The target is the UPF0301 protein ADK67_01660.

Target sequence: MLGVRPDADVEPGSLLVAAPSLTDPNFRRTVVYVIDHRDEGSLGVVLNRPSEVAVHDVLPAWGPHVSRPQAVYIGGPVEQKTALCLAALRTGEDLASLDGVVGVHGPVALVDLDADPDVLVAKVRGMRVFAGYSGWGQGQLGNEVGRGDWIVVKGLPDDVLTPPNVDLWGRVLRRQGMPTALMATFPTDIRRN

Starting minibinder: NLARNEALRPLYREILEKVLDVMVRASGTEKARRLKEEYLDRATEAAARGSAGDVRFYLIEAIIKTGATSAFKTFKEFIAEFRRMQ

The two are predicted to dock like this:
């Protein structure tokens, strides 16, 4: 059910939902939030891979302020020693006037982790810290979408903040309606196929 | 204007070098110095084409790869001014 151009619907704030056939361990059953997508390449973070590392242990000033479970999430295989932070702004906040953030899409922004978190926390609904990111070179994401590796859908700000007890992959697929929602039943059940 | 942006290429390069120097100082690493060299050329070419989106992409990618997020402020200021000039 893909569009005519494979990557035509990919933009900042889109989700790349790993198709059931995508078996790469870095990406199996992942949901990737697109930070930017250009002819020259794409950047994103995996939203649904929490780690056992507490944000407090690596970014003590930010630990009390990030969304539960307050863990570092694995954003992708690239540069995993580098931290990124996404925040969702509260309704009515103006990204352009707010120091310490760079807009991604709608109320979602990248956070300057050297900024004072106490000033920012009043302006956000939540924040999530990622180790590493997902990157695509020129033409690569378009090829992967074209061969069916990713289902491209619209993201919601709350997707960034999804707690680990929620199956974001299944939730996003069900949200698309039929027939896409049927993919959510693929091999997550201990019941048999 | 494509002709105007091409004529301003040397100025864009000078300003973008200063923007990327903020990233290098924030990171303090040899990796950041090497990334500055790579991304300066790409960002300058994008600016000479008038593509604020491509300039933004290259600068965000460089900052993400180095973790020098304090450079976001300088980057945001440049992008806003560059867009205003277009």

Plausible as they may seem, the structures and binding effects here are all computed, not measured.

Problem: What does K76L, in the binder's fourth helix, do to the starting design?

Solution: Predicted affinity is lower, so the start remains the incumbent, the best design so far. K76 hydrogen-bonds to the target's backbone at L95, L98 and V101. A leucine side chain cannot donate such bonds, which probably explains the loss, although the variant has no reliable bound structure to confirm it.

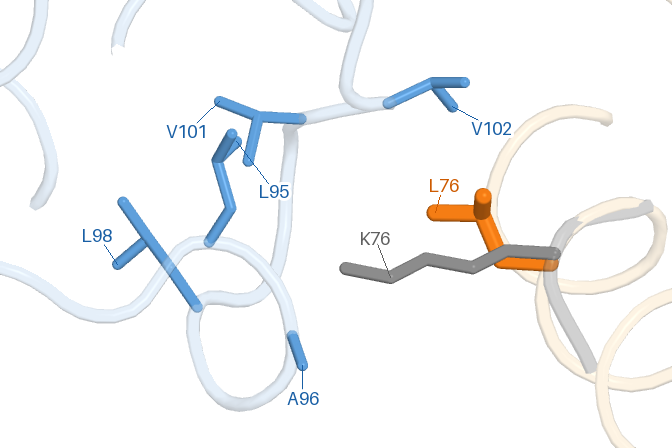
K76L laid onto the earlier pose, with the old side chain gray, the new one orange, and target residues including L95, L98 and V101 blue. Each close-up shows one of several predicted models, with close polar atoms joined by dashes; only those that persist from model to model count as bonds in the text.

Problem: How does F57I, in helix 3, compare with the start?

Solution: It is a poorer predicted binder. The ring of F57 rests against the target's D36, R38 and the stretch from E40 to L43. The variant's placement is uncertain, but a smaller, branched isoleucine seems unlikely to cover so broad a patch.

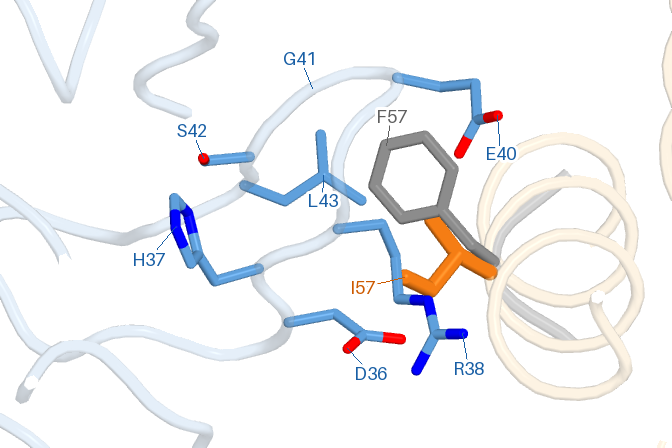
F57I overlaid on the earlier pose, beside target D36, R38, E40 and L43.

Problem: Suppose helix 4 takes the swap T69Q. What follows?

Solution: The modelled interaction gets weaker. T69 sits against target D112 and hydrogen-bonds both to it and to the backbone of target L113. Glutamine is also polar, but its longer reach may not suit this close spacing. No dependable complex emerges to show where it goes.

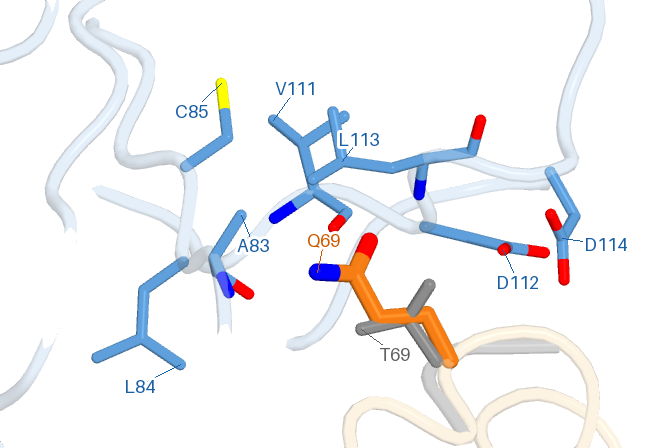
T69Q placed on the earlier pose, near target D112, L113 and D114.

Problem: What is the effect of T66V, at the end of helix 3?

Solution: The variant is inferior by the score. T66 only grazes target T82, and valine keeps its shape while replacing a hydroxyl with a methyl. With so slight a contact and no trustworthy placement for the variant, the interface does not explain the result.

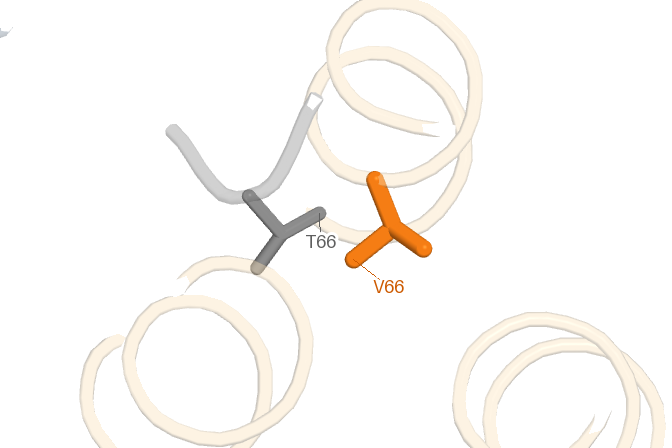
T66V laid onto the earlier pose, with no target residue near enough to draw.

Problem: How does a positive charge in helix 4 fare, in the form of T69R?

Solution: This swap is expected to reduce affinity. The target's acidic D112 and D114 look like partners for arginine, yet the variant settles into no convincing binding mode. As with glutamine, the likely difficulty is a long side chain where threonine makes short-range hydrogen bonds.

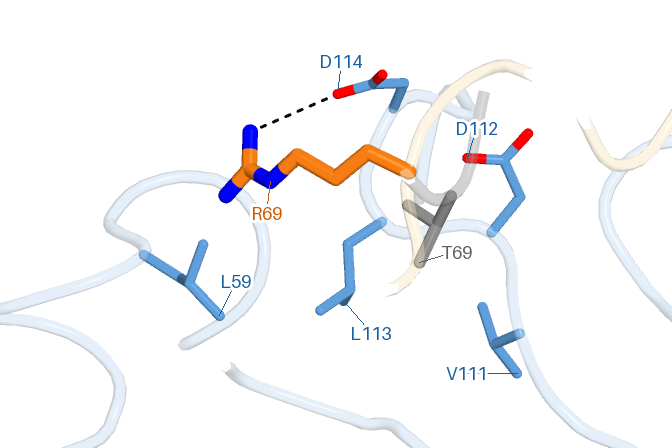
T69R with target V111, D112, L113 and D114.

Problem: Back in helix 3, what does F57L do?

Solution: Predicted affinity is lower than for the start. Leucine branches farther from the backbone than isoleucine, but its variant cannot be placed with confidence either. Together the two suggest that the target surface from D36 to L43 calls for a broad, flat ring, and that hydrophobicity alone is insufficient.

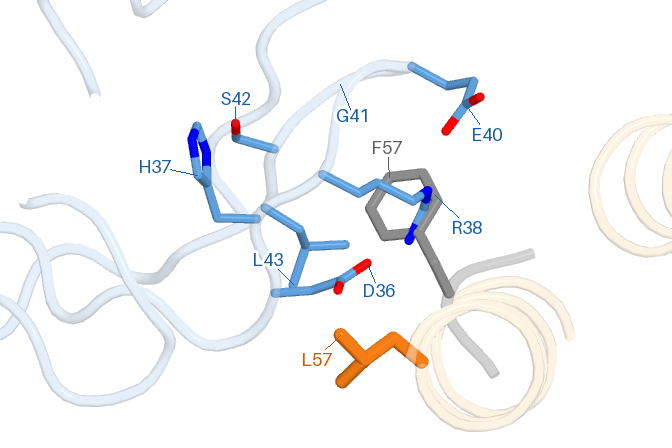
F57L beside target D36, R38, G41, S42 and L43.

Problem: I60L exchanges one isomer for another in helix 3. How much does that matter?

Solution: The modelled interaction gets much stronger, and this variant becomes the incumbent. I60 only brushes the target's L43, V102 and L110, whereas L60 settles against L43 and L110. Moving the branch one carbon outward apparently lets the same amount of hydrocarbon fit these nonpolar strand residues much more closely.

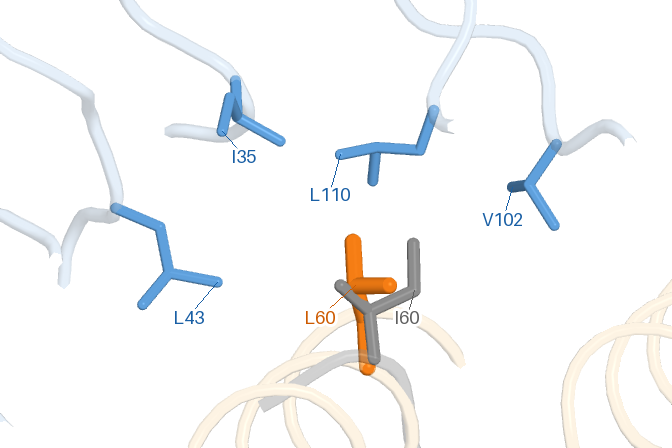
I60L among target I35, L43, V102 and L110.

Problem: With L60 carried forward, what comes of G67I, in the loop between helices 3 and 4?

Solution: It is a far poorer predicted binder. G67 makes only glancing contact with target T82, and the variant's bound position is unresolved. Glycine can adopt backbone angles that isoleucine cannot, so the swap may strain the turn, or its bulk may crowd the target.

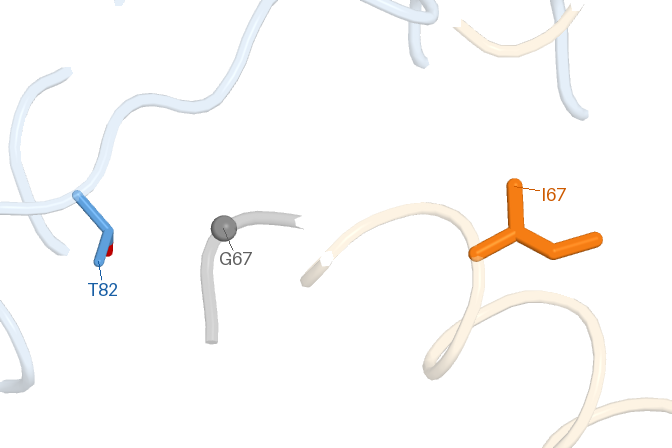
G67I overlaid on the earlier pose, next to target T82.

Problem: What happens when F75L removes a ring from helix 4?

Solution: Predicted affinity is about the same, and the incumbent keeps F75. The phenylalanine lies against target V102, while leucine makes no consistent contact. That interaction seems to contribute little, perhaps because the binder's F72 also covers V102.

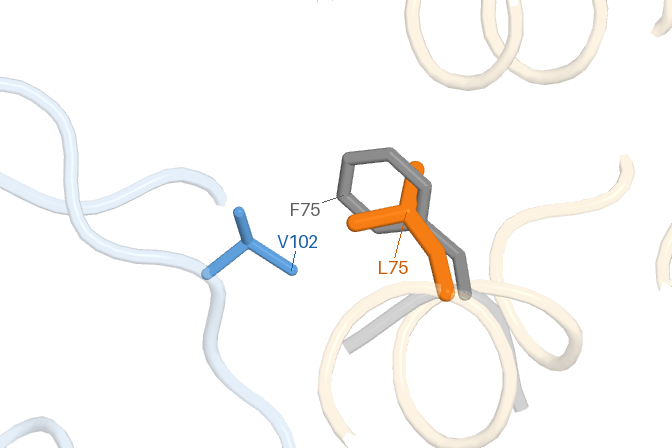
F75L beside target V102.

Problem: How does T69Q behave now that the binder carries L60?

Solution: It is far inferior to the incumbent by the score. Q69 still rests on target D112 and hydrogen-bonds to the target backbone at L113, and newly at A83. However, threonine's hydrogen bond to D112 is gone, as is the backbone bond from the binder's S70 to D112. The longer side chain appears to disturb a local network that its new bond cannot replace.

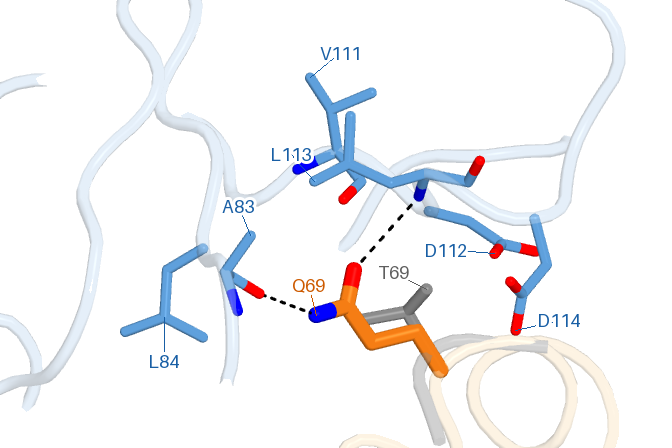
T69Q with target A83, D112 and L113.

Problem: And how does F57L fare in the L60 background?

Solution: Predicted affinity is much lower. Where F57 spans the target's D36, R38, E40, G41, S42 and L43, leucine retains only D36. This supports the inference from the earlier swaps at this position: the ring matters for the area it covers.

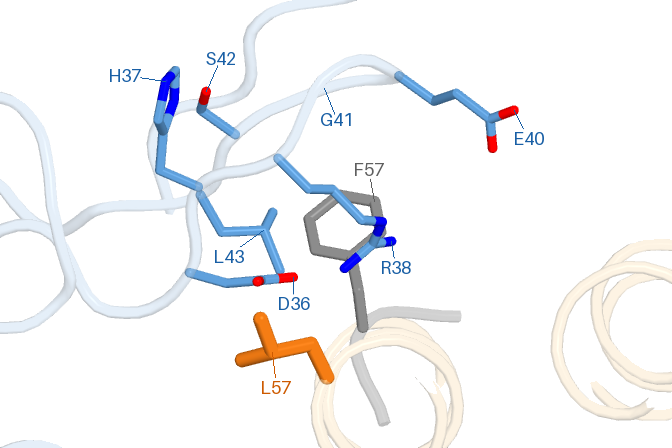
F57L against the target segment from D36 to L43.

Problem: One position along helix 3, what does Y58L bring?

Solution: The swap is expected to enhance affinity, and the new incumbent carries both L58 and L60. Y58 leans on target E40 and hydrogen-bonds to it; leucine keeps the contact without the bond. Meanwhile the binder's R42 and R49 gain salt bridges to E40, and its D54 trades a salt bridge with target R38 for a hydrogen bond to the backbone of target D39. The smaller side chain plausibly gives E40 room to pair with the arginines, so the benefit may be indirect.

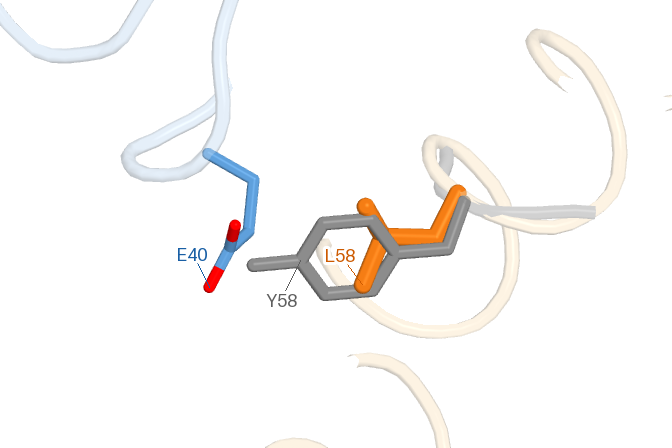
Y58L next to target E40.

Problem: What does F78A, in helix 4, do to this incumbent?

Solution: The modelled interaction gets far weaker. Neither residue touches the target consistently, yet the interface shifts. The binder's D54 loses its hydrogen bond to the backbone of target E40, and its S70 loses a backbone bond to target D112. Like charges also draw close, binder D54 to target E40 and binder R56 to target R38, although binder L60 gains contact with target D36. F78 may brace the binder's own fold and so hold the binding helices in position.

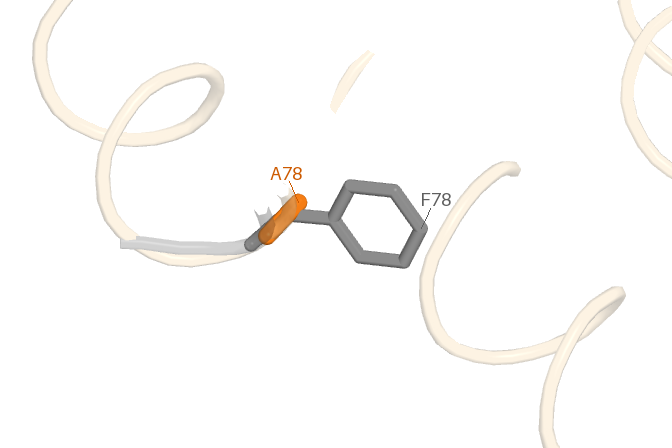
F78A, with no target residue close enough to show.

Problem: Turning to helix 2, how does E45S compare?

Solution: It is a much poorer predicted binder. Neither glutamate nor serine has a lasting contact with the target, so the contacts leave this unexplained. E45 might help orient the binder's nearby R42 and R49, or serine might destabilize the helix, but both ideas are conjecture.

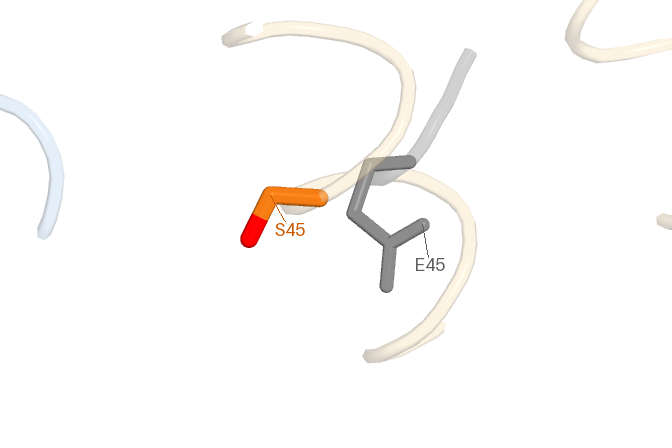
E45S, with no target residue within drawing range.

Problem: D54S takes a negative charge out of helix 3. With what result?

Solution: The swap is expected to reduce affinity greatly. D54 lies near the like-charged target D39, but it also hydrogen-bonds to the target backbone at D39 and E40 and rests against E40. Serine offers only a hydrogen bond to E40. The binder also loses the salt bridge from its R42 to E40 and the contact of its L60 with target L43. Aspartate's hold on this loop seems to outweigh any repulsion.

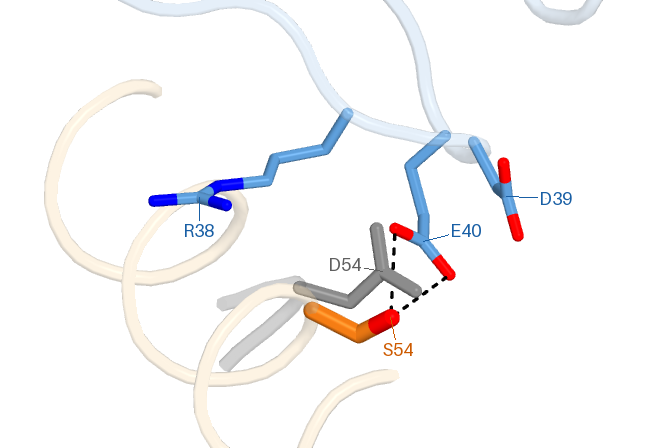
D54S beside target R38, D39 and E40.

Problem: What if K76W puts a large aromatic side chain into helix 4?

Solution: The variant is far inferior by the score. Tryptophan keeps lysine's contact with target V102 but loses the hydrogen bonds to the target backbone at L98 and V101, and the binder's F75 comes away from V102. Read alongside K76L, this suggests that the site needs lysine's amino group, reaching backbone carbonyls, more than it needs nonpolar bulk.

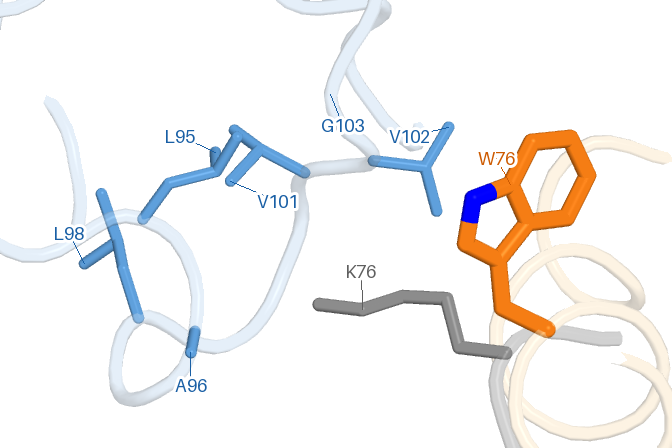
K76W with target L95, L98, V101 and V102.

Problem: How does the binder respond to K65N, near the end of helix 3?

Solution: Its predicted affinity is much lower. K65 lies against target Y133, and lysine's long hydrocarbon stem is well suited to an aromatic ring. The shorter asparagine probably cannot supply that surface, though the variant's bound arrangement is too uncertain to tell.

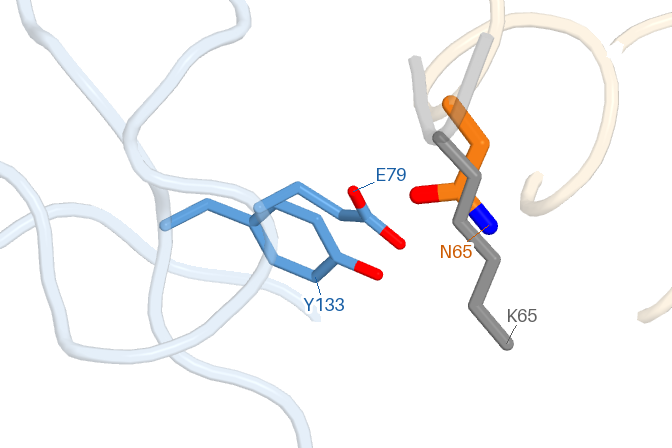
K65N laid onto the earlier pose, near target E79 and Y133.

Problem: What does L11E, in helix 1, change?

Solution: The modelled interaction is essentially as strong as before, and the incumbent keeps L11. Neither side chain engages the target steadily. The binder's K76 gains a hydrogen bond to the backbone of target L95, with no evident benefit. Unlike the swaps at F78 and E45, this change away from the interface seems to be tolerated.

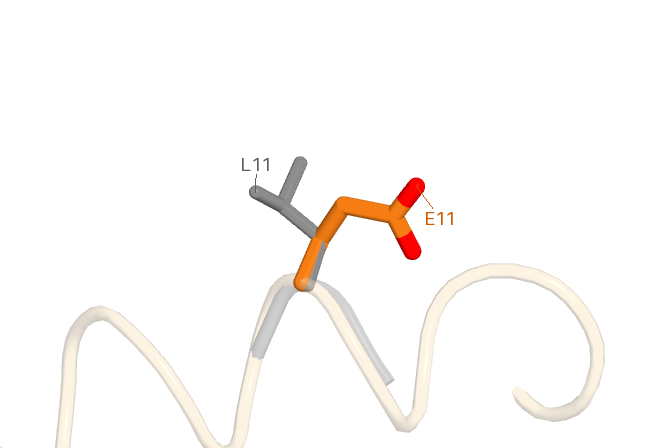
L11E, with no target residue near enough to appear.

The best design overall is the start with I60L and Y58L, and it is a far better predicted binder than the start, with a confidently modelled interface.

Final sequence: NLARNEALRPLYREILEKVLDVMVRASGTEKARRLKEEYLDRATEAAARGSAGDVRFLLLEAIIKTGATSAFKTFKEFIAEFRRMQ

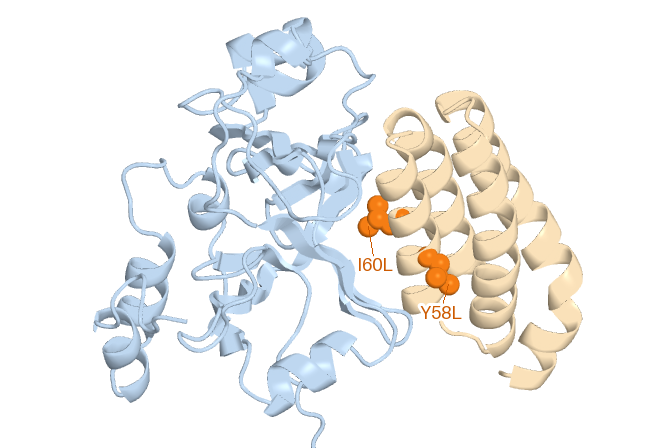
The whole final complex, with the target pale blue, the binder pale orange, and the side chains from Y58L and I60L as orange spheres.

What, then, does this target want from a binder? On helix 3, the predictions favor a broad aromatic ring at 57, leucine at 60 to meet the target's L43 and L110, and a long side chain such as lysine at 65 against target Y133. Around the target's acidic D39 and E40, they favor aspartate at 54 for backbone hydrogen bonds and leucine over tyrosine at 58, with the binder's R42 and R49 supplying positive charge. On helix 4, they favor a compact threonine at 69, working with S70 at target D112, and lysine at 76 to reach the target's backbone.

The modelled interface also includes salt bridges from binder K31 and R56 to target E79 and D36, respectively. Binder E61 rests on target L43, I64 on target L84 and Y133, and F72 on target V102 and L110 to D112, though no variant tests these binder positions.

The predictions argue against long side chains at 69, aliphatic replacements at 57, hydrophobic ones at 76, and shortening 54 or 65. They also favor keeping the binder's E45, T66, G67 and F78, which hardly meet the target, if at all, but may maintain the shape that presents everything else to it.